The target is 3-hexulose-6-phosphate synthase from Lachnospiraceae.

Target sequence: MELQVALDCKDLSEALAVMKEIYPYVDIAELGTPLMYNEGTRAVREMKKAFPDVKVLADMKLLDGGYDIAKIAYEEGADIVTVAGVTNNSVIARAVEAAREFGKECFVDLISVDDIVQRAEEVDALGADCIGVHTSHDTIEGGNQAPTKDLSRIKVVIKRARTSISGGIKAEFIDDIVSFGPDVVIVGSGIMQAEDKRGTAKLIYEAIHG

Starting binder sequence: GPTPRELAILARIVQDIREAPADIRRLIRELAKGEAGPKGEKELREDLAASIYEVKTLRENLARRIRRILQ

Here is the predicted structure of the unmutated complex.
């Protein structure tokens, strides 16, 4: 089980500063979509250069140009590239082809998918390496909103891909989330807004790897 | 012996397991009515399969944590 930290930052210098603080307790550093828009794929190169032992995920949520755009990120050293699960099967298949060519990973994000069970089964058959469920930020009404039921729904039909869970995960809920058996736990604000980011990341990391 | 934190985690997992049978019974009752239509039946079947899978996962994790405590 791996910890993915969503570096919810607008620029690379802030993301690098946070990573310097939490580095021993991160399996996957996620470069979020806003950061990717602000900095481009050079942010991948600089993060890999600064933290070569950490996996870097480029959260691009590709809708088109699956091979060509994924290739750009993998060439910069991305370990994982995200594709939106709402896009065409041909786009996902081309992104998977790029991942295989580079010996890297394709992550399919089920954001905005209506039938997540059917889509998880389809993208698993297309060769997705990881399939992610999360609660939309705009649909969270407070408290712990981690989508453990959606995780269980997709795990029933997935044969090959790893699963990932995201949405309002904090240190106080981590042992409960881990008990549902995700392969990847994504934490954003639960670390990024903590007063002691390093101590919080350590607690979460140890619960995941415990 | 187990720490207060370890006991609290076990108690939470036990509570999640204890709540699952009510949801499973509700889903079975709704399926037995036959009133949901084809899309509604599909969703009920998926939720039932997910709830059963959840109980299995929680039971396996509980058993693993108990074995660690007894060693």
């Amino acid at each position: 089980m791996e910890l993915q930290v969503a570096l919810d930052c607008k620029d690379l210098s802030e993301a690098l500063a946070v990573m310097k603080e939490i580095y021993p307790y991160v399996d996957i550093a996620e470069l979020g979509t806003p950061l990717m828009y602000n900095e481009g794929t050079r942010a991948v190169r600089e993060m890999k250069k600064a933290f070569p032992d950490v996996k870097v995920l480029a959260d691009m949520k590709l809708l088109d140009g699956g091979y060509d755009i994924a290739k750009i990120a993998y060439e910069e050293g991305a370990d994982i590239v995200t594709v939106a699960g709402v896009t065409n099967n041909s786009v996902i298949a081309r992104a998977v082809e790029a991942a295989r060519e580079f010996g890297k990973e394709c992550f399919v994000d089920l954001i905005s998918v209506d039938d997540i069970v059917q889509r998880a089964e389809e993208v698993d058959a297309l060769g997705a390496d990881c399939i992610g469920v999360h609660t939309s930020h705009d649909t969270i009404e407070g408290g712990n909103q981690a989508p453990t039921k959606d995780l269980s729904r997709i795990k029933v039909v997935i044969k090959r891909a790893r699963t990932s869970i995201s949405g309002g995960i904090k240190a106080e809920f981590i042992d409960d989330i881990v008990s549902f058996g995700p392969d990847v736990v994504i934490v954003g604000s639960g670390i990024m807004q903590a007063e002691d980011k390093r101590g919080t990341a350590k607690l979460i990391y140890e619960a995941i790897h415990g | 012996g187990p720490t207060p934190r370890e006991l609290a985690i076990l108690a939470r997992i036990v509570q999640d397991i204890r709540e699952a049978p009510a949801d499973i019974r509700r889903l079975i009752r709704e399926l037995a009515k036959g009133e949901a239509g084809p899309k509604g039946e599909k969703e009920l079947r998926e939720d039932l399969a997910a709830s059963i899978y959840e109980v299995k996962t929680l039971r396996e994790n509980l058993a693993r944590r108990i074995r660690r405590i007894l060693q």

All structures and binding effects described here were computational predictions, with no experimental measurements behind them.

## Variant 1: L10D/E41R/R45L

L10D changed the binder's first helix and E41R/R45L its second, at positions with no steady target contact. The variant was predicted to be a weaker hit than the starting design, which remained the reference, meaning the best design so far. It could not be placed reliably on the target. Lost contacts did not explain this, although replacing a leucine with a charged aspartate may have disturbed the binder's own fold.

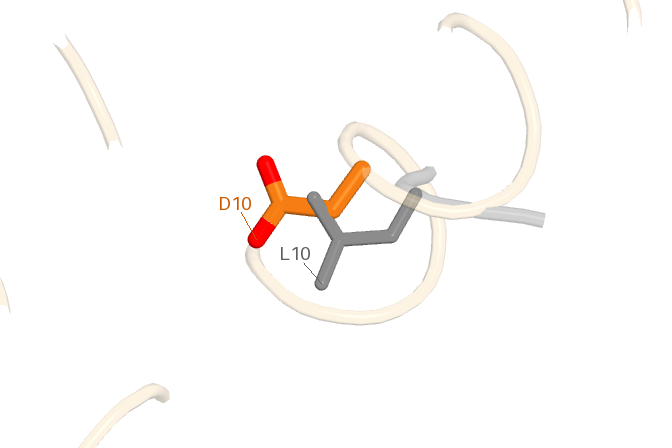
L10D, with no target residue close enough to draw; close-ups show old side chains in gray, new ones in orange and target residues in blue. The close-ups each come from a single predicted structure, whose polar contacts are dashed; the description keeps to bonds found in a majority of the models.

## Variant 2: I13F/L58I

Binder residues I13 and L58, one from each helix, both rested against target S179. Predicted binding under I13F/L58I was about the same, and the reference was unchanged. Both replacements still touched S179, and I58 also reached target F180. Elsewhere, binder D16 gained a hydrogen bond to S179 while N61 stopped packing against it. This patch seemed to tolerate different hydrophobic shapes.

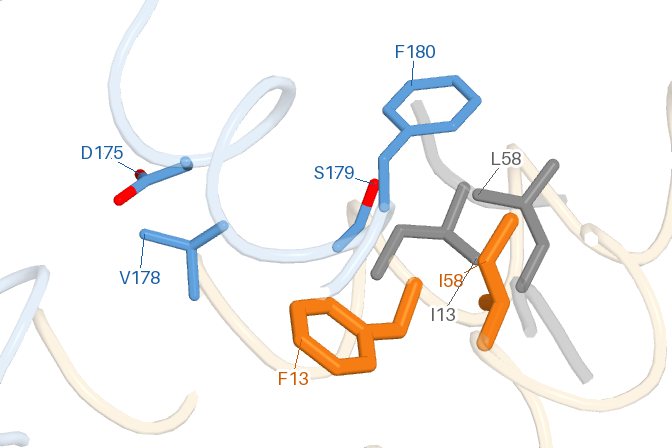
L58I and I13F with target D175, V178, S179 and F180.

## Variant 3: D16L/N61T

Binder D16 sat close to the like-charged target D176, while N61 packed against target S179 and hydrogen-bonded to its backbone. Relative to the reference, D16L/N61T greatly strengthened the predicted association, and both mutations were carried forward.

T61 kept the asparagine's contacts, while L16 packed against target F180. Trading charge repulsion for a hydrophobic contact was a plausible source of the gain, but neither mutation was tested alone.

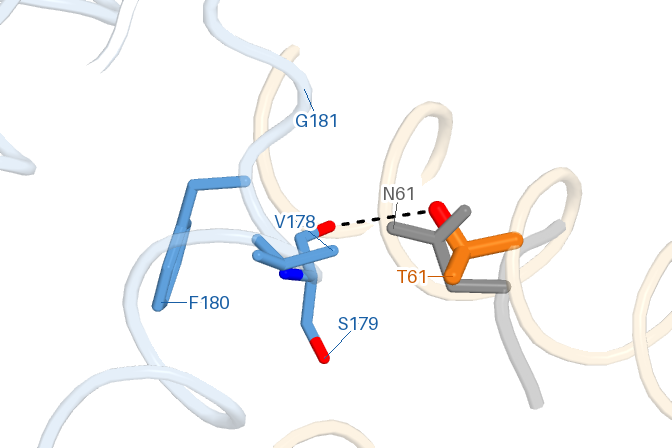
N61T with target V178, S179, F180 and G181.

## Variant 4: L10A/A32R/E54Q

Binder L10 and A32 had no steady target contact. E54 packed against target K149, S152 and F180, forming a salt bridge with K149 and a hydrogen bond to S152. The binder with L10A/A32R/E54Q was a stronger predicted hit and became the reference.

Q54 gave up the salt bridge but kept the S152 bond and added one to the backbone of target T148. Unlike glutamate's carboxylate, glutamine's amide can donate a hydrogen bond, which may have suited this site. A10 and R32 made no steady contact, though indirect contributions remained possible.

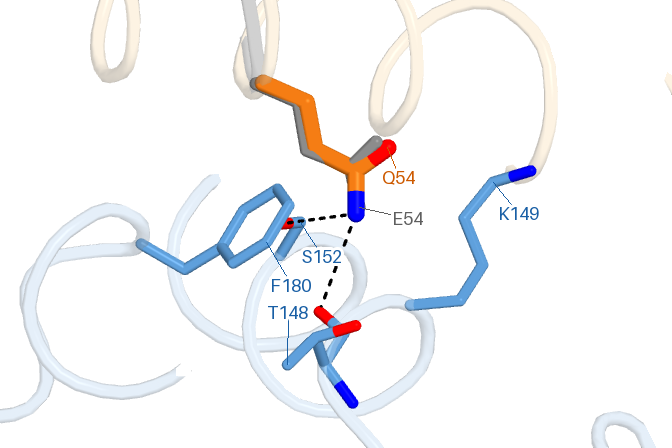
E54Q with target T148, K149, S152 and F180.

## Variant 5: A49P/L58Q

In the binder's second helix, A49 touched target V156, and L58 lay against target S179 and F180. Modelled binding under A49P/L58Q was severely impaired, so the mutations were dropped. No dependable bound arrangement emerged. Proline lacks the backbone NH needed in mid-helix, and glutamine put a polar group beside an aromatic ring, so either could have been responsible.

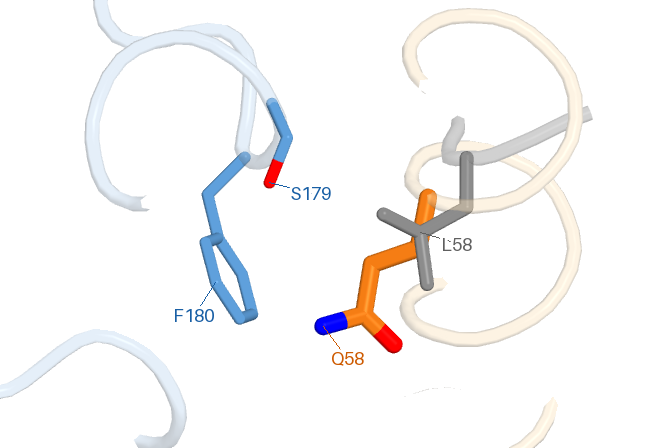
L58Q with target S179 and F180.

## Variant 6: L16F/E19D

Binder L16 packed against target F180, whereas E19 had no steady partner on the target. Relative to the reference, L16F/E19D strengthened the computed association, and the pair was kept. F16 stayed against F180, and D19 formed no steady contact. The broad phenylalanine ring may have covered F180 better, although its effect was not separated from that of E19D.

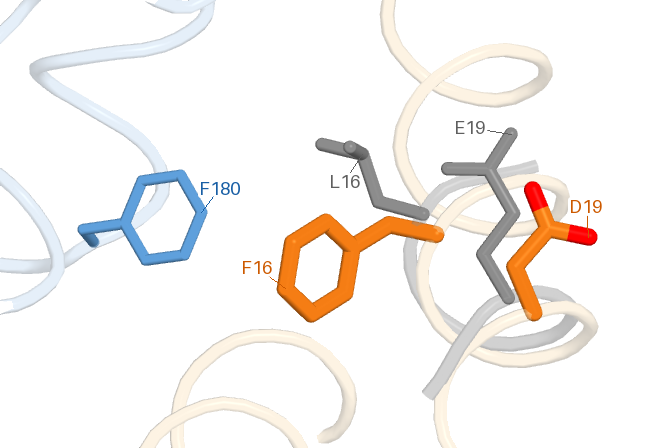
L16F and E19D with target F180.

## Variant 7: R12V/E46D/A50E

Binder R12 formed a salt bridge with target D176. E46 packed against target V117 near the like-charged D115, and A50 sat against target K149, S152 and R153. The binder with R12V/E46D/A50E was predicted to be a much weaker hit and was discarded.

Its position on the target was uncertain. Valine could not preserve the salt bridge, aspartate shortened the reach toward V117, and glutamate may have crowded the alanine's site despite the positive charges nearby.

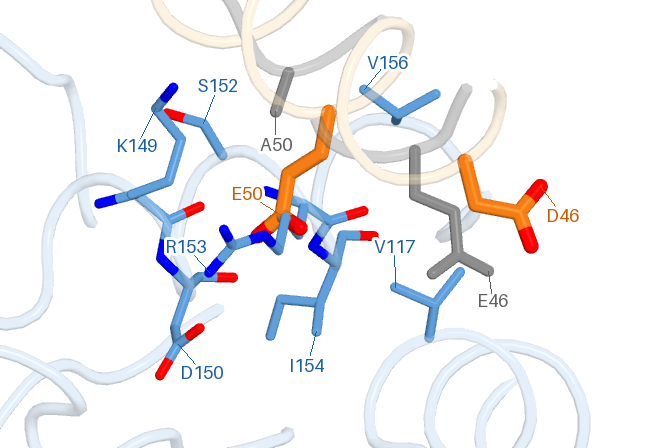
A50E and E46D, overlaid on the earlier design's pose, with target V117, K149, D150, S152, R153, I154 and V156.

## Variant 8: I24V

I24, in the binder's first helix, had no steady target contact. Predicted binding under I24V was impaired, and isoleucine was retained. V24 made no steady contact either, so the interface offered no explanation. Removing one methylene group may have loosened packing within the binder.

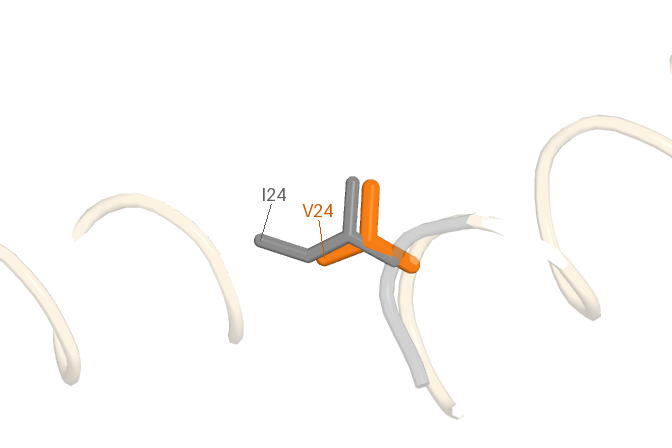
I24V, with no target residue close enough to draw.

## Variant 9: Q54I/T61S

Binder Q54 hydrogen-bonded to target S152 and the T148 backbone, while T61 bonded to the target S179 backbone and packed against that residue. Relative to the reference, Q54I/T61S sharply weakened the modelled association and was not adopted.

The variant had no convincing placement on the target. Serine kept threonine's hydroxyl but lost its methyl group, whereas isoleucine could make neither of glutamine's hydrogen bonds. That made Q54I the likelier cause, without establishing it.

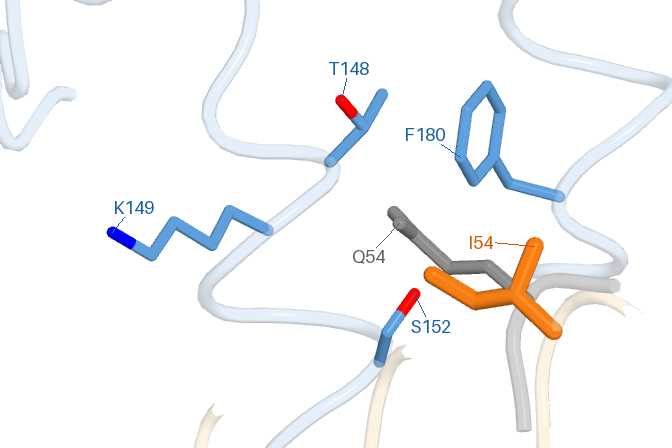
Q54I with target T148, K149, S152 and F180.

## Variant 10: E46Q/A50L/Q54R

These mutations ran along one face of the binder's second helix, where E46 met target V117, A50 met K149, S152 and R153, and Q54 bonded to T148 and S152. The binder with E46Q/A50L/Q54R was a far weaker predicted hit, leaving the reference in place.

No reliable complex was obtained. Leucine may have been too large for position 50, and arginine could have been repelled by target K149. Any benefit from neutralizing E46 near target D115 was hidden.

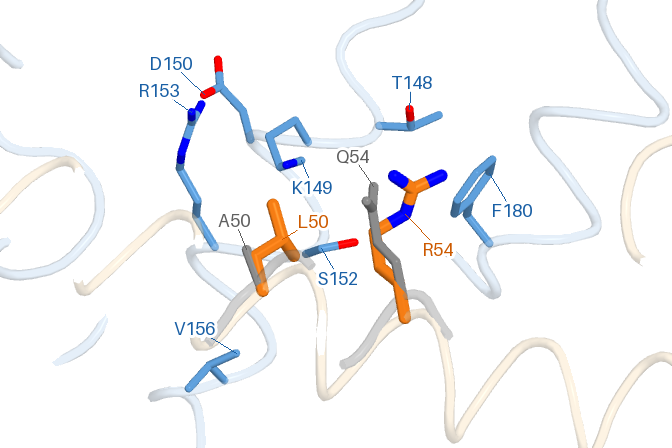
Q54R and A50L, overlaid on the earlier design's pose, with target T148, K149, D150, S152, R153, V156 and F180.

## Variant 11: D47E/S51E/Q54F

Binder D47 formed a salt bridge with target R153, S51 hydrogen-bonded to target K149, and Q54 bonded to target T148 and S152. Computed binding under D47E/S51E/Q54F was heavily impaired, and none of the mutations was kept.

The model settled on no trustworthy arrangement. The glutamates complemented the target's charge but may have been too long, while phenylalanine removed the hydrogen-bonding groups at position 54.

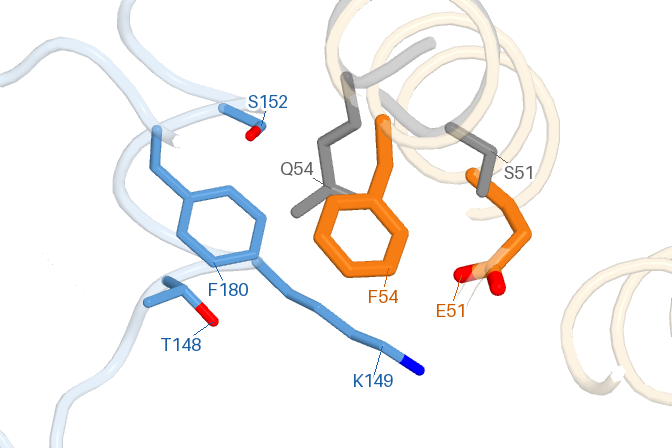
Q54F and S51E with target T148, K149, S152 and F180.

## Variant 12: K42Y

Binder K42 formed a salt bridge with D115 in a target loop. Relative to the reference, K42Y greatly weakened the predicted association, so lysine stayed. The bound position became uncertain after this one mutation. Tyrosine carried no positive charge to pair with D115, suggesting that the salt bridge helped anchor this end of the helix, though the ring's bulk may also have mattered.

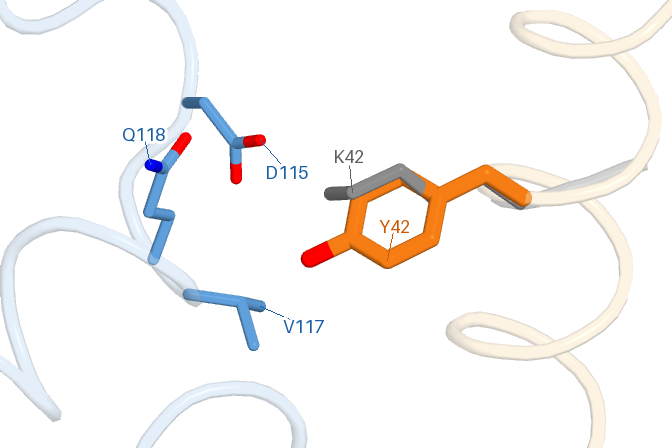
K42Y with target D115, V117 and Q118.

## Variant 13: E46W

Binder E46 lay against target V117, with its negative charge close to target D115. The binder with E46W was predicted to be a much weaker hit and was set aside.

W46 packed against target V117, V156 and V157, and the like-charge pairing was gone, so the contacts did not explain the loss. The large ring may have disturbed how the helix sat, or glutamate may have helped position binder K42, one turn away.

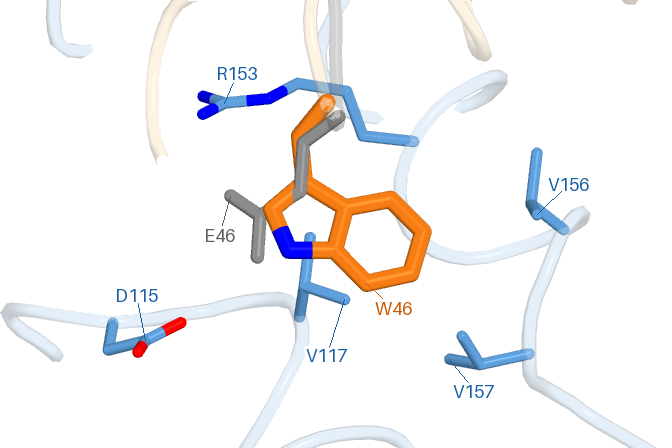
E46W with target D115, V117, R153, V156 and V157.

## Variant 14: L58M

Binder L58 rested against target S179 and F180. Predicted binding under L58M was essentially preserved, and the reference kept leucine. M58 touched the same two residues. Together with the earlier isoleucine variant, this suggested that the site accepted several medium-sized hydrophobic side chains.

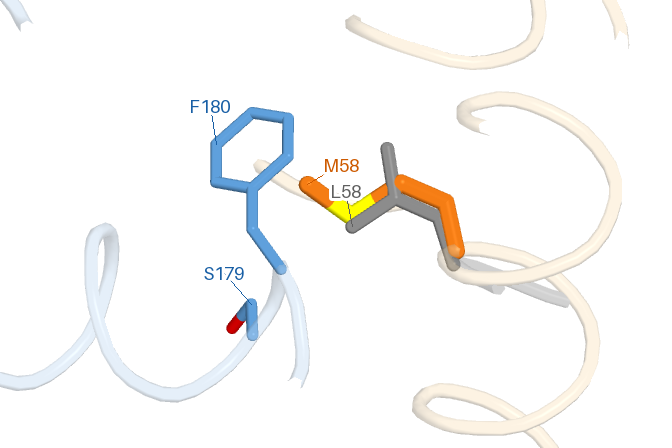
L58M with target S179 and F180.

## Variant 15: I13V/K42R/E46G

Binder I13 touched target S179, K42 paired with target D115, and E46 packed against target V117. Relative to the reference, I13V/K42R/E46G markedly weakened the computed association and was rejected.

R42 kept the salt bridge, but V13 only grazed S179, and G46 lost V117 and merely brushed target R153. Reduced packing and glycine's tendency to destabilize helices were plausible causes. Arginine's own effect could not be judged.

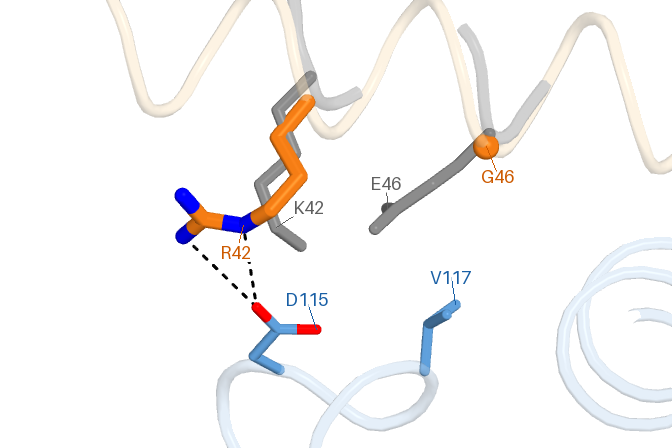
E46G and K42R with target D115 and V117.

## Variant 16: P21K

P21, in the binder's first helix, made no steady target contact. The binder with P21K was a stronger predicted hit and became the reference. K21 had no steady contact either, but binder F16 now also packed against target D176. Replacing proline may have let the helix adopt a more regular shape and seat F16 better.

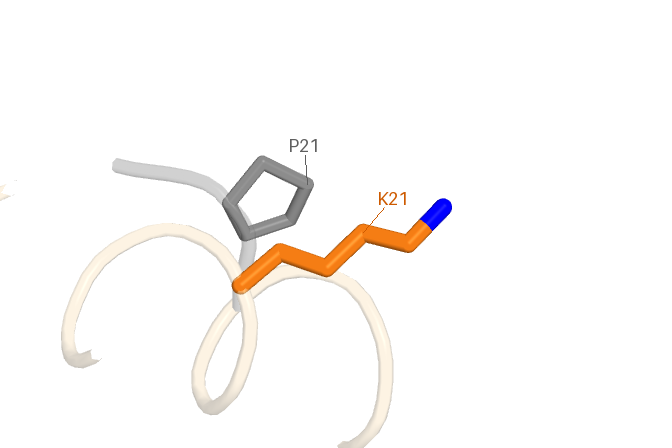
P21K, with no target residue close enough to draw.

## What the target wants from a binder

The best design overall carried L10A/D16F/E19D/P21K/A32R/E54Q/N61T. It had a confidently modelled interface and was predicted to bind far better than the starting design.

Final binder sequence: GPTPRELAIAARIVQFIRDAKADIRRLIRELRKGEAGPKGEKELREDLAASIYQVKTLRETLARRIRRILQ

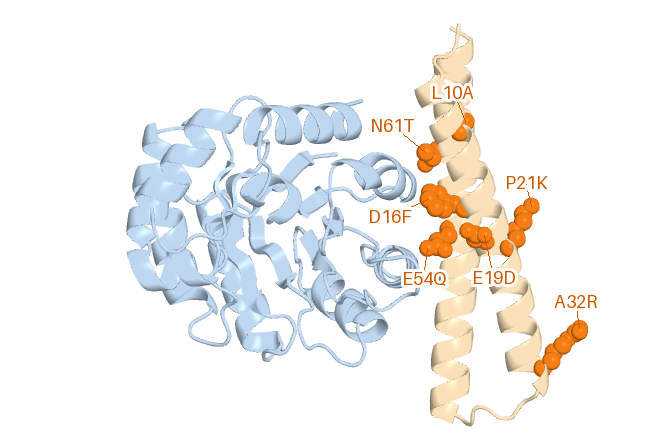
The whole final complex, with the target in pale blue, the binder in pale orange and side chains that differ from the start as orange spheres.

Around target S179 and F180, the predictions favored hydrophobic cover from binder I13, F16, T57 and L58, with T61 hydrogen-bonding to the S179 backbone. The better designs had leucine or phenylalanine at position 16 instead of an acid near target D176, and position 58 accepted leucine, isoleucine or methionine.

Along the target helix spanning T148 to V156, they favored small binder residues at 49, 50 and 51, beside the packing of Y53, and a glutamine at 54 that bonded to T148 and S152. Variants with isoleucine, arginine or phenylalanine at 54, or larger residues at 50, fared poorly, though always alongside other mutations.

Complementary charges completed the modelled interface, pairing binder R5 with target D175, R12 with D176, D23 with K149, K42 with D115 and D47 with R153. Of these, only K42 was changed alone, and the result favored keeping its positive charge. No variant that replaced binder E46 matched the reference, despite that residue's proximity to D115.

The predictions argued against adding bulk at 42 or 46 in the form of an aromatic ring, and probably against proline or glycine within the helices. They also favored keeping I24 and replacing P21, neither of which had a steady contact with the target.